# A nanobody against the helical face of the FeoB G domain

We begin with a tyrosine. It sits on a helical surface among leucines, a phenylalanine and a few charged side chains, in our target, the G domain of the Fe(2+) transporter FeoB from Legionella pneumophila. Our binder is a nanobody of 119 residues. Every structure and outcome here is computed, and none is measured.

Here is the target: MTHALLIGNPNCGKTTLFNALTNANQRVGNWPGVTVEKKTGEFLLGEHLIEITDLPGVYSLVANAEGISQDEQIAAQSVIDLEYDCIINVIDACHLERHLYLTSQLFELGKPVVVALNMMDIAEHRGISIDTEKLESLLGCSVIPIQAHKNIGIPALQQSLLHCSQK

And here is the starting binder: EVQLVESGGGLVQPGGSLRLSCAASGFTALQLLMSWVRQAPGKGLEWVATINLLEDTIDYVDSVKGRFTISRDNAKKSLYLQMNSLRAEDTAVYYCAKLDLETREIEYRGQGTLVTVSS

This is the structural model for those sequences.
Amino acid sequence: MTHALLIGNPNCGKTTLFNALTNANQRVGNWPGVTVEKKTGEFLLGEHLIEITDLPGVYSLVANAEGISQDEQIAAQSVIDLEYDCIINVIDACHLERHLYLTSQLFELGKPVVVALNMMDIAEHRGISIDTEKLESLLGCSVIPIQAHKNIGIPALQQSLLHCSQK
Amino acid sequence: EVQLVESGGGLVQPGGSLRLSCAASGFTALQLLMSWVRQAPGKGLEWVATINLLEDTIDYVDSVKGRFTISRDNAKKSLYLQMNSLRAEDTAVYYCAKLDLETREIEYRGQGTLVTVSS
Repeated sequence: MTHALLIGNPNCGKTTLFNALTNANQRVGNWPGVTVEKKTGEFLLGEHLIEITDLPGVYSLVANAEGISQDEQIAAQSVIDLEYDCIINVIDACHLERHLYLTSQLFELGKPVVVALNMMDIAEHRGISIDTEKLESLLGCSVIPIQAHKNIGIPALQQSLLHCSQK
Repeated sequence: EVQLVESGGGLVQPGGSLRLSCAASGFTALQLLMSWVRQAPGKGLEWVATINLLEDTIDYVDSVKGRFTISRDNAKKSLYLQMNSLRAEDTAVYYCAKLDLETREIEYRGQGTLVTVSS
């Protein structure tokens, strides 16, 4: 019913979040023509089936001076070629500005974006304070604070995905 | 469709003040790094000031420190430059610019607004 793409920078906790969202309902294969692992999973929220496709971790969807990596090519092609209702953008709270570079590119795609702001406990420990409501206003999208490895914030994130498809 | 439109330029005496404004429209991307640059008559572009989206990283060229203040209103998608204690060497066309966060190259620039500091 609802289909979301999961994307973020490498090491943002995206894999942990994917597992937390989908638990045992996962399928693993490869992206077409390459040996890069592709994971899809699903979960039910009431009567709504939500499917998640896990994209490769990337810093950008656009080529830099060094060219475009295979992961970047897969991610960029997926946001163009796949049918989906919204994007879950996983952000490491400890490196917020760097992660927003990808977020800015995702906004240009014209699909709803939900930000999963991960590692909030580590950010707090390091003295980093993030005003989630202010960040929502700045970004113009939902920002859900989470701690993926502790399953904190997962229900709120799941609820936010119901609004991606008004089916 | 993407537009940056500067305003607020004009003729001012040395020691005077002006406030420049820049209205951004048509952007779907985040304005992660915004800047004022200027071009004096017969000269190249000179970077003046930069401010990031989170407003926690603000930099100025040495010649304007303490006299100029860059600010932004993210709700209005506006950028400002408050210019105090103006000097003749501040005479230039001032441009609002969106920079790439990584390369610091200008991605978009407005048409400019002329500031003339003269007796």

Numbering runs sequentially along each chain and follows no antibody scheme. Our tyrosine is target Y101, and binder L32, D100, L101 and E102 gather around it. Nearby, binder L30 lies against target L100, S104, F107 and L139, while CDR2 meets target L96 and E97. At each step a script mutates the best design so far, which we call the template, and we compare the two.

## Step 1: L30S/E102W

Binder L30 occupies that largely hydrophobic patch, and binder E102 rests against target Y101. With L30S/E102W, the binder is expected to bind far less tightly. No reliable pose emerges. Losing the leucine's nonpolar surface is a plausible cause, but we cannot separate the mutations.

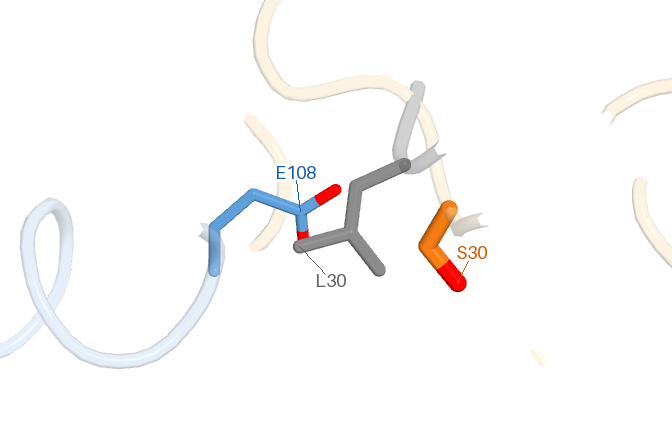
L30S near target E108, with the old binder overlaid on the new pose, the old side chain gray, the new one orange and the target blue. In every panel, a dashed line is a polar contact in that particular model; some don't hold up in repeat predictions, and the text doesn't count them.

## Step 2: T28K/L101Y

Binder T28 grazes target F107 and E108, while binder L101 contacts target E97 and Y101. Versus the template, T28K/L101Y is predicted to bind better, and we carry both forward. The lysine settles against target E108, and the new tyrosine extends its reach to target R98. Complementary charge and a broader ring could each contribute.

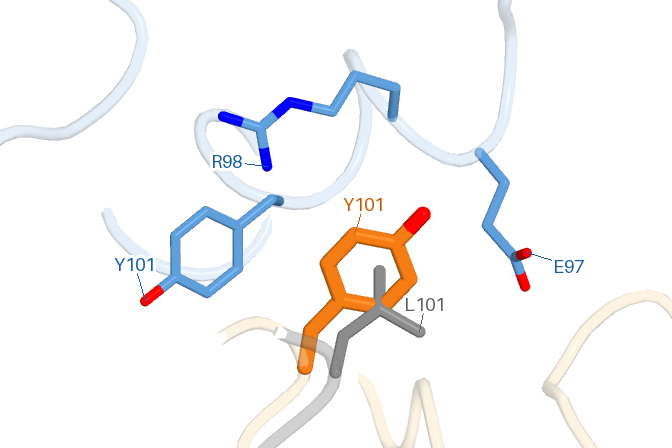
L101Y with target E97, R98 and Y101.

## Step 3: K28V

Binder K28, lying against target E108, now becomes valine. The modelled interface is about as good as the template's. Valine leans on target F107 instead, and binder L53 gains a backbone hydrogen bond to target E97, so the gains may offset the loss. We keep lysine.

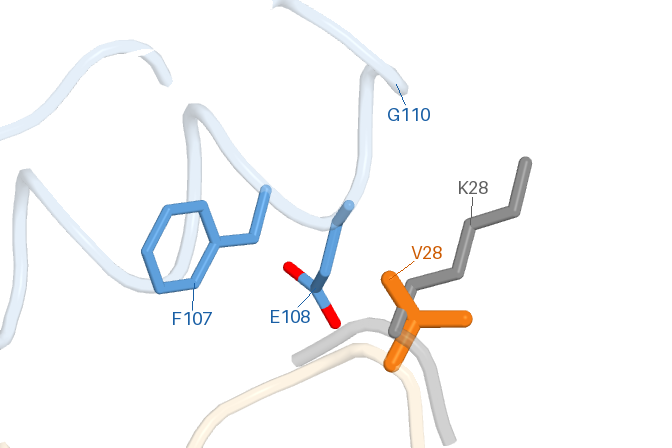
K28V with target F107, E108 and G110.

## Step 4: D100I/E102W

In CDR3, binder D100 hydrogen-bonds to target Y101, while binder E102 touches that ring and forms a salt bridge with target R98. When both turn hydrophobic, predicted binding suffers greatly. Isoleucine finds no steady partner, and tryptophan touches both target residues without pairing charges. Binder L32 also loses target L100, and binder Y101 loses target R98. The missing polar interactions may matter, though neither mutation is isolated.

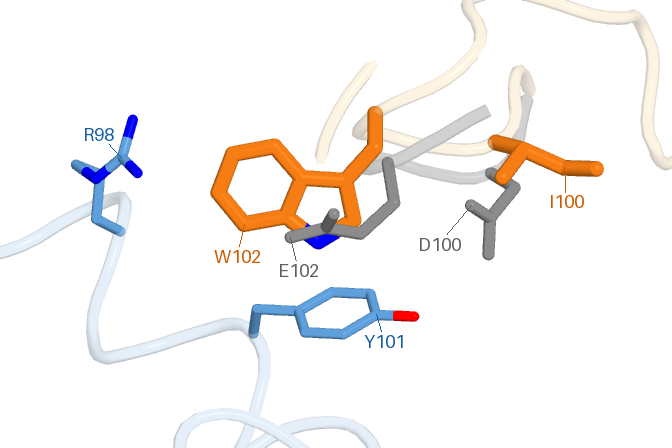
D100I/E102W with target R98 and Y101.

## Step 5: L30N

Binder L30 nestles among target L100, S104, F107 and L139, its backbone hydrogen-bonded to the serine. The L30N variant should, by prediction, bind far less tightly than the template. It has no dependable pose. Asparagine is close to leucine in size but polar, which suggests that this patch needs a hydrophobic partner.

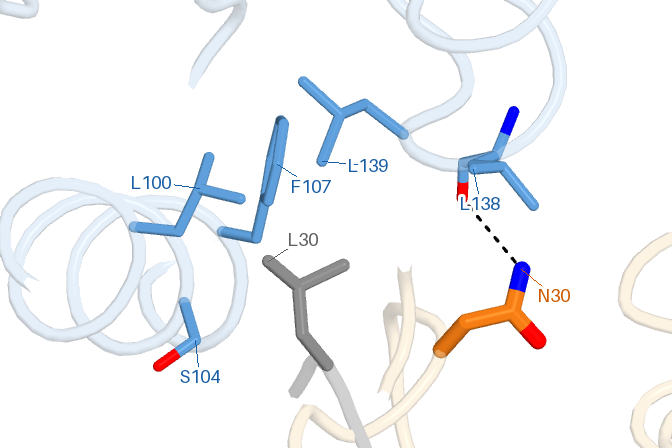
L30N with target L100, S104, F107, L138 and L139.

## Step 6: K28F/A29R

Binder K28 and A29 both touch target E108. With K28F/A29R, we expect weaker binding. Phenylalanine keeps that contact, while arginine reaches target F107 and hydrogen-bonds to the backbone of target L139 and G140. But notice that binder L30 loses target L100 and its bond to target S104. The new contacts may come at the price of unseating the leucine.

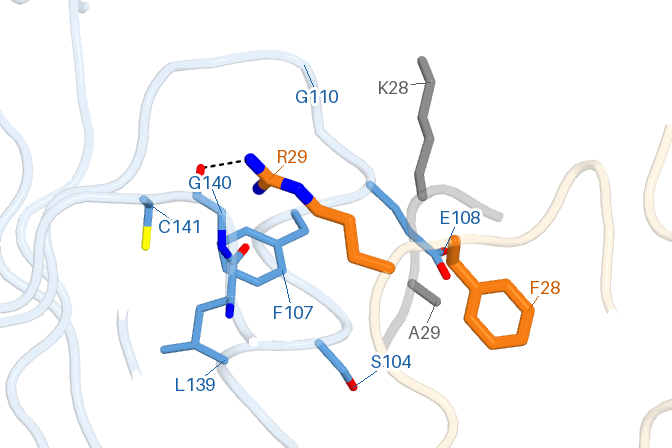
K28F/A29R with target S104, F107, E108, L139 and G140.

## Step 7: K28H

Here histidine replaces the binder lysine beside target E108. Against the template, K28H is predicted to bind far worse. The ring only brushes target F107 and E108. Although contacts appear elsewhere, binder L30 loses target L100 and binder Y101 loses target R98, so the mutation may shift how the whole binder sits.

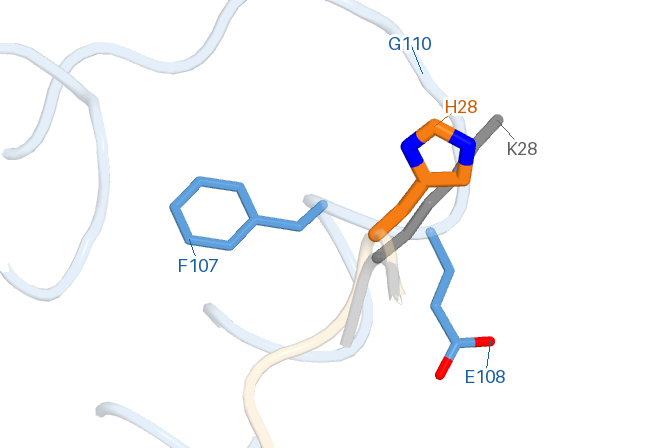
K28H with target F107, E108 and G110.

## Step 8: K28Y

The same lysine, still against target E108, becomes tyrosine. The computed interface is far poorer than the template's. The binder cannot be placed with confidence, leaving no contacts to explain why.

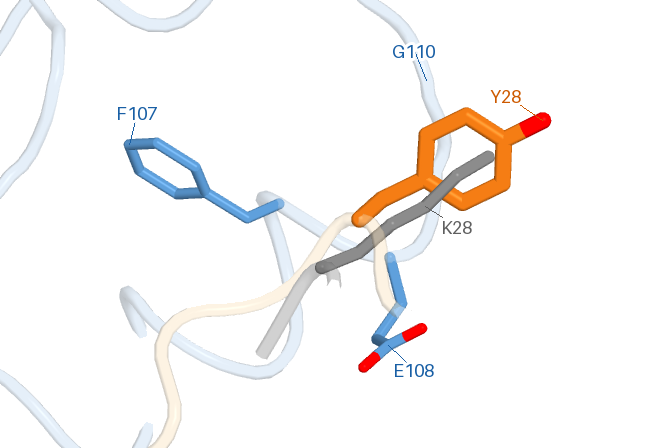
K28Y with target F107, E108 and G110.

## Step 9: Y101K

The binder's Y101 spans target E97, R98 and Y101. With lysine there, modelled binding suffers badly, and the pose becomes uncertain. A positive charge might suit target E97, but it may be unwelcome beside target R98, and a slender chain may pack less well.

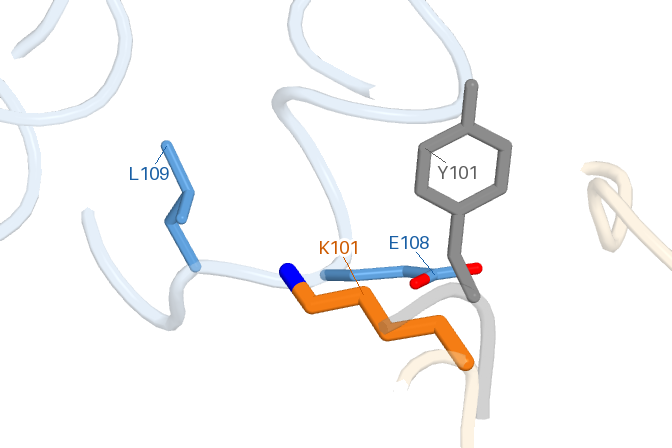
Y101K with target E108 and L109, the old binder overlaid on the new pose.

## Step 10: K28L/Y101L

Leucines replace binder K28, which meets target E108, and binder Y101, which meets target E97, R98 and Y101. This variant is expected to bind far less tightly than the template. No trustworthy pose results, and this step alone cannot assign the loss to either mutation.

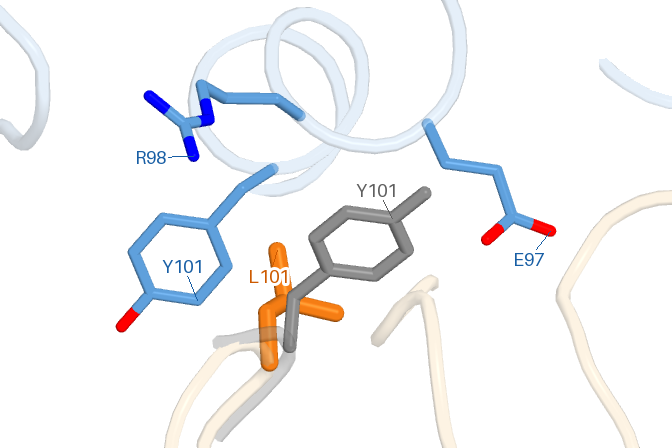
Y101L with target E97, R98 and Y101, the old binder overlaid on the new pose.

## Step 11: T57S

Binder T57, in CDR2, has no lasting contact with the target. With T57S, the binder is expected to bind more tightly, and this becomes our template. Serine makes no lasting contact either, so the contacts do not explain the gain.

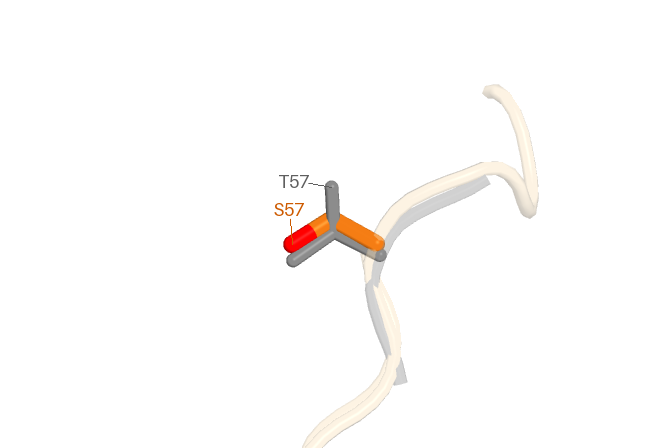
T57S, with no target residue close enough to draw.

## Step 12: K28G

Now we remove the binder's lysine side chain from beside target E108. Versus the template, K28G is predicted to bind far worse. Glycine scarcely reaches target F107 and E108. Despite some new packing elsewhere, binder L30 loses target L100 and its bond to target S104, and binder L54 leaves target L96. Extra flexibility here may unsettle CDR1.

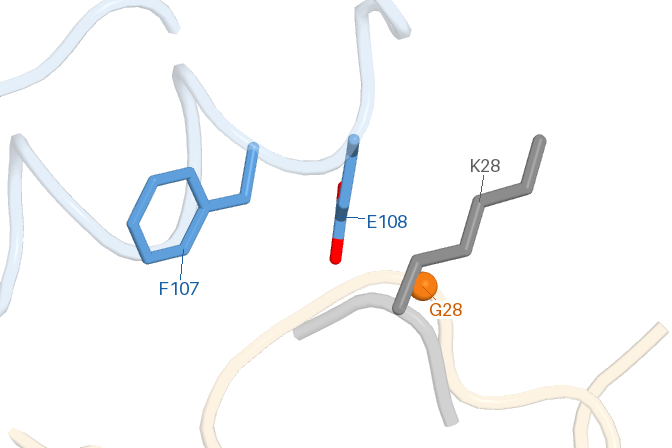
K28G with target F107 and E108.

## Step 13: K28L

Binder K28, on target E108, becomes leucine, this time alone. The predicted interface is far worse than the template's, with no convincing pose. This mutation could therefore account for step 10. Since valine is tolerated, shape may matter more here than hydrophobicity.

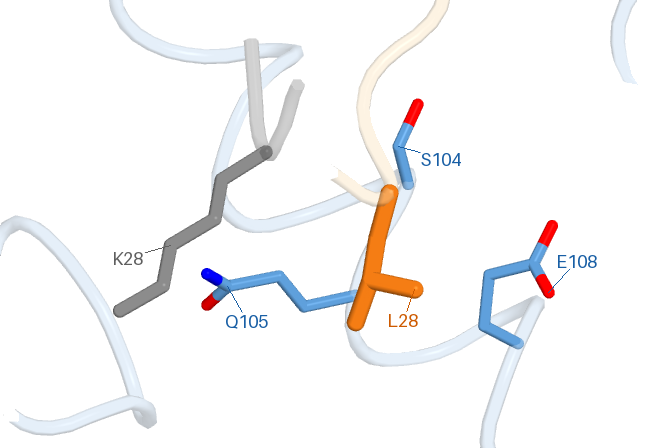
K28L with target S104, Q105 and E108, the old binder overlaid on the new pose.

## Step 14: A29S

Next door, binder A29 also rests on target E108. With serine in its place, predicted binding is essentially unaffected. The contact persists, and the hydroxyl seems to add little. The template keeps alanine.

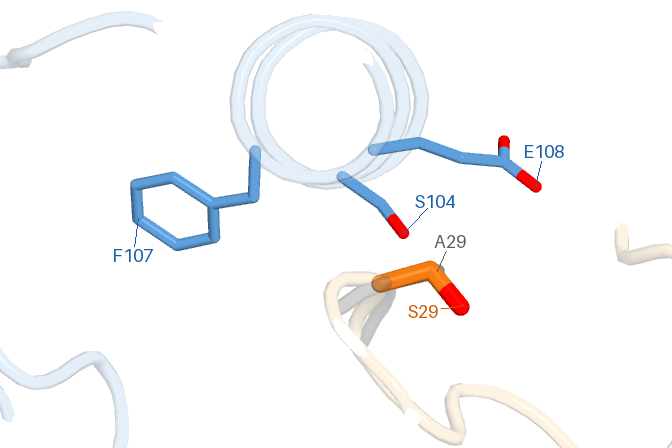
A29S with target S104, F107 and E108.

## Step 15: A29G

That same alanine against target E108 now loses its methyl group. The A29G variant is predicted to bind more tightly than the template, and we carry it forward. Glycine only skims target S104, F107 and E108, and binder D100 loses its hydrogen bond to target Y101. These contacts do not explain the gain, but perhaps glycine lets the loop relax beside binder L30.

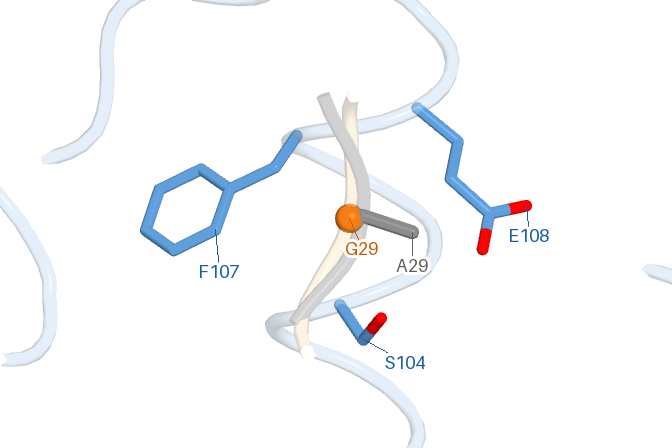
A29G with target S104, F107 and E108.

## Step 16: K28T

In this template, binder K28 only brushes target F107 and E108. With K28T, we expect slightly weaker binding. Threonine touches the same pair just as lightly. Binder D100 regains target Y101, but binder L53 loses target L138 and binder E102 loses its salt bridge to target R98. Lysine's small advantage may thus be indirect.

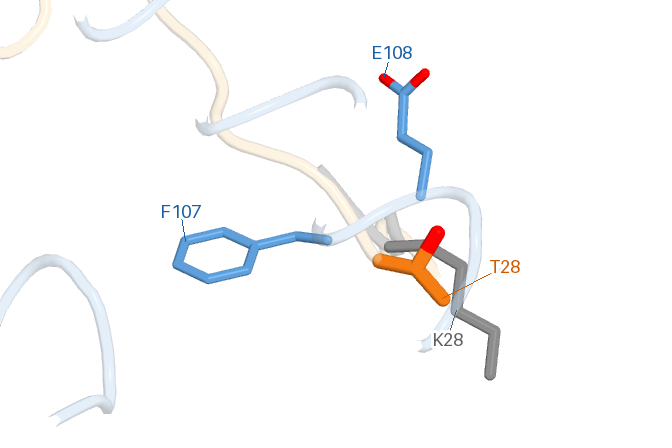
K28T with target F107 and E108.

## Step 17: K28R/E55R

Binder K28 grazes target F107 and E108, and binder E55 has no steady target partner. Versus the template, K28R/E55R is modelled to bind about equally well. Binder R28 extends its light contact to target L109 and G110, binder R55 stays unengaged, and binder D100 bonds to target Y101 again. Both arginines seem to be accommodated, but the template stands.

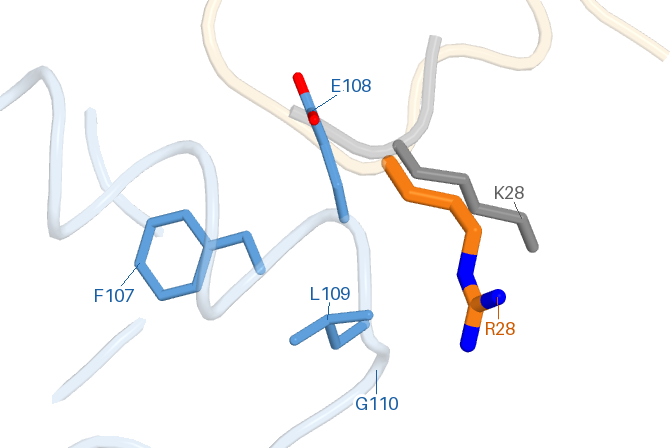
K28R with target F107, E108, L109 and G110.

## Step 18: K28V/G29K

Binder K28 and G29 both lightly touch target F107 and E108, and the glycine also skims target S104. The computed interface for K28V/G29K is far worse than the template's. Yet valine packs against target F107 and E108, and the new lysine forms a salt bridge with that glutamate. The contacts offer no explanation. Valine's earlier tolerance casts suspicion on bulk at position 29, though that comes from a different template.

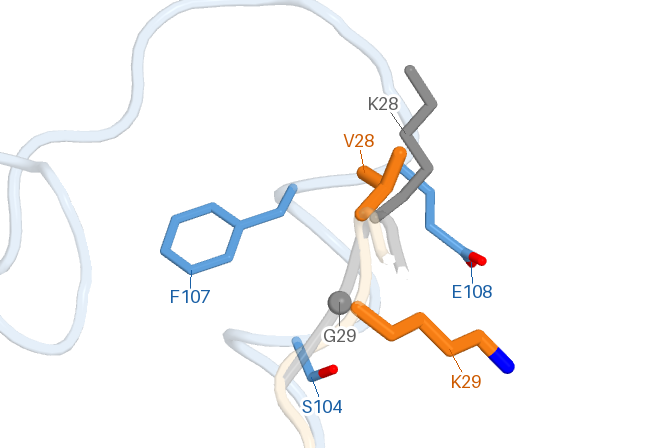
K28V/G29K with target S104, F107 and E108.

## Step 19: Y101L

Binder Y101, lying across target E97, R98 and Y101, returns to leucine. Predicted binding is little changed, and we keep tyrosine. Leucine holds target E97 and Y101 but not R98, which also loses its salt bridge to binder E102. Binder D100 re-engages target Y101 and binder L32 reaches target S104, perhaps compensating.

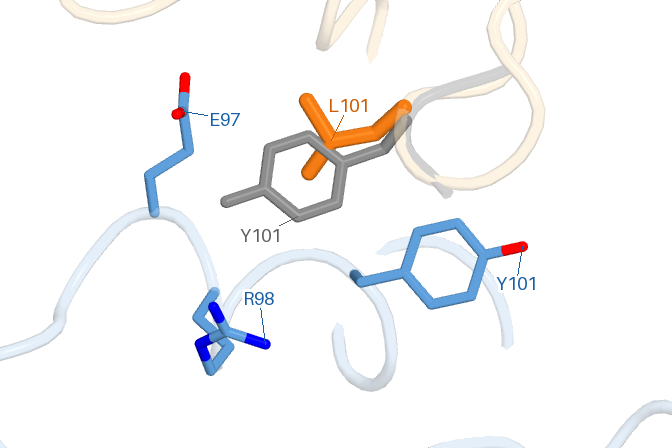
Y101L with target E97, R98 and Y101.

## T28K/A29G/T57S/L101Y and what the target asks for

The best design comes from step 15. It carries T28K/A29G/T57S/L101Y, has a confidently modelled interface, and is predicted to bind far better than the start.

Here is its sequence: EVQLVESGGGLVQPGGSLRLSCAASGFKGLQLLMSWVRQAPGKGLEWVATINLLEDSIDYVDSVKGRFTISRDNAKKSLYLQMNSLRAEDTAVYYCAKLDYETREIEYRGQGTLVTVSS

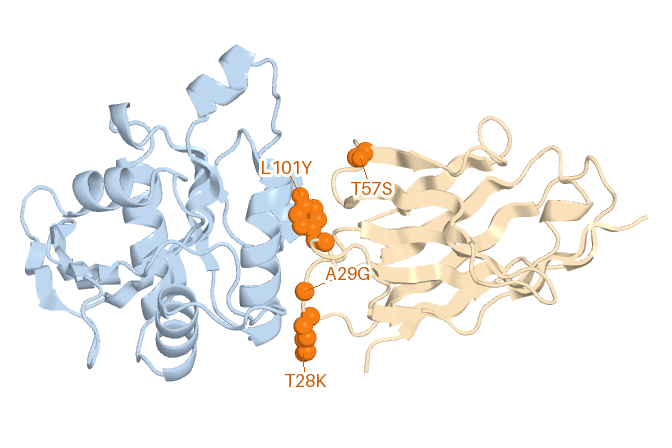
The whole final complex, with the target pale blue, the binder pale orange and the side chains that differ from the start as orange spheres.

So what do the predictions favor? First, they favor a hydrophobic anchor, binder L30, seated against target L100, F107 and L139 with its backbone bonded to target S104. Around it, binder L32 covers target L100 and Y101, binder L53 and N74 meet target L138, binder L54 meets target L96 and E97, and binder N52 hydrogen-bonds to that glutamate.

Second, they favor a CDR3 that packs around the target's tyrosine. Either tyrosine or leucine serves at binder position 101, and binder E102 pairs with target R98.

Third, they favor a small residue at binder position 29, ideally glycine, and serine over threonine at 57, for reasons the contacts do not reveal. At binder position 28 they support lysine, with valine and arginine comparable in the settings tried and threonine slightly behind.

They argue against polar replacements for binder L30, lysine at binder position 101, and making binder D100 and E102 hydrophobic together. They also disfavor glycine, leucine, histidine or tyrosine at binder position 28, and probably long side chains at 29. An added hydrogen bond or salt bridge can accompany weaker predicted binding, so we judge each one alongside the rest of the interface.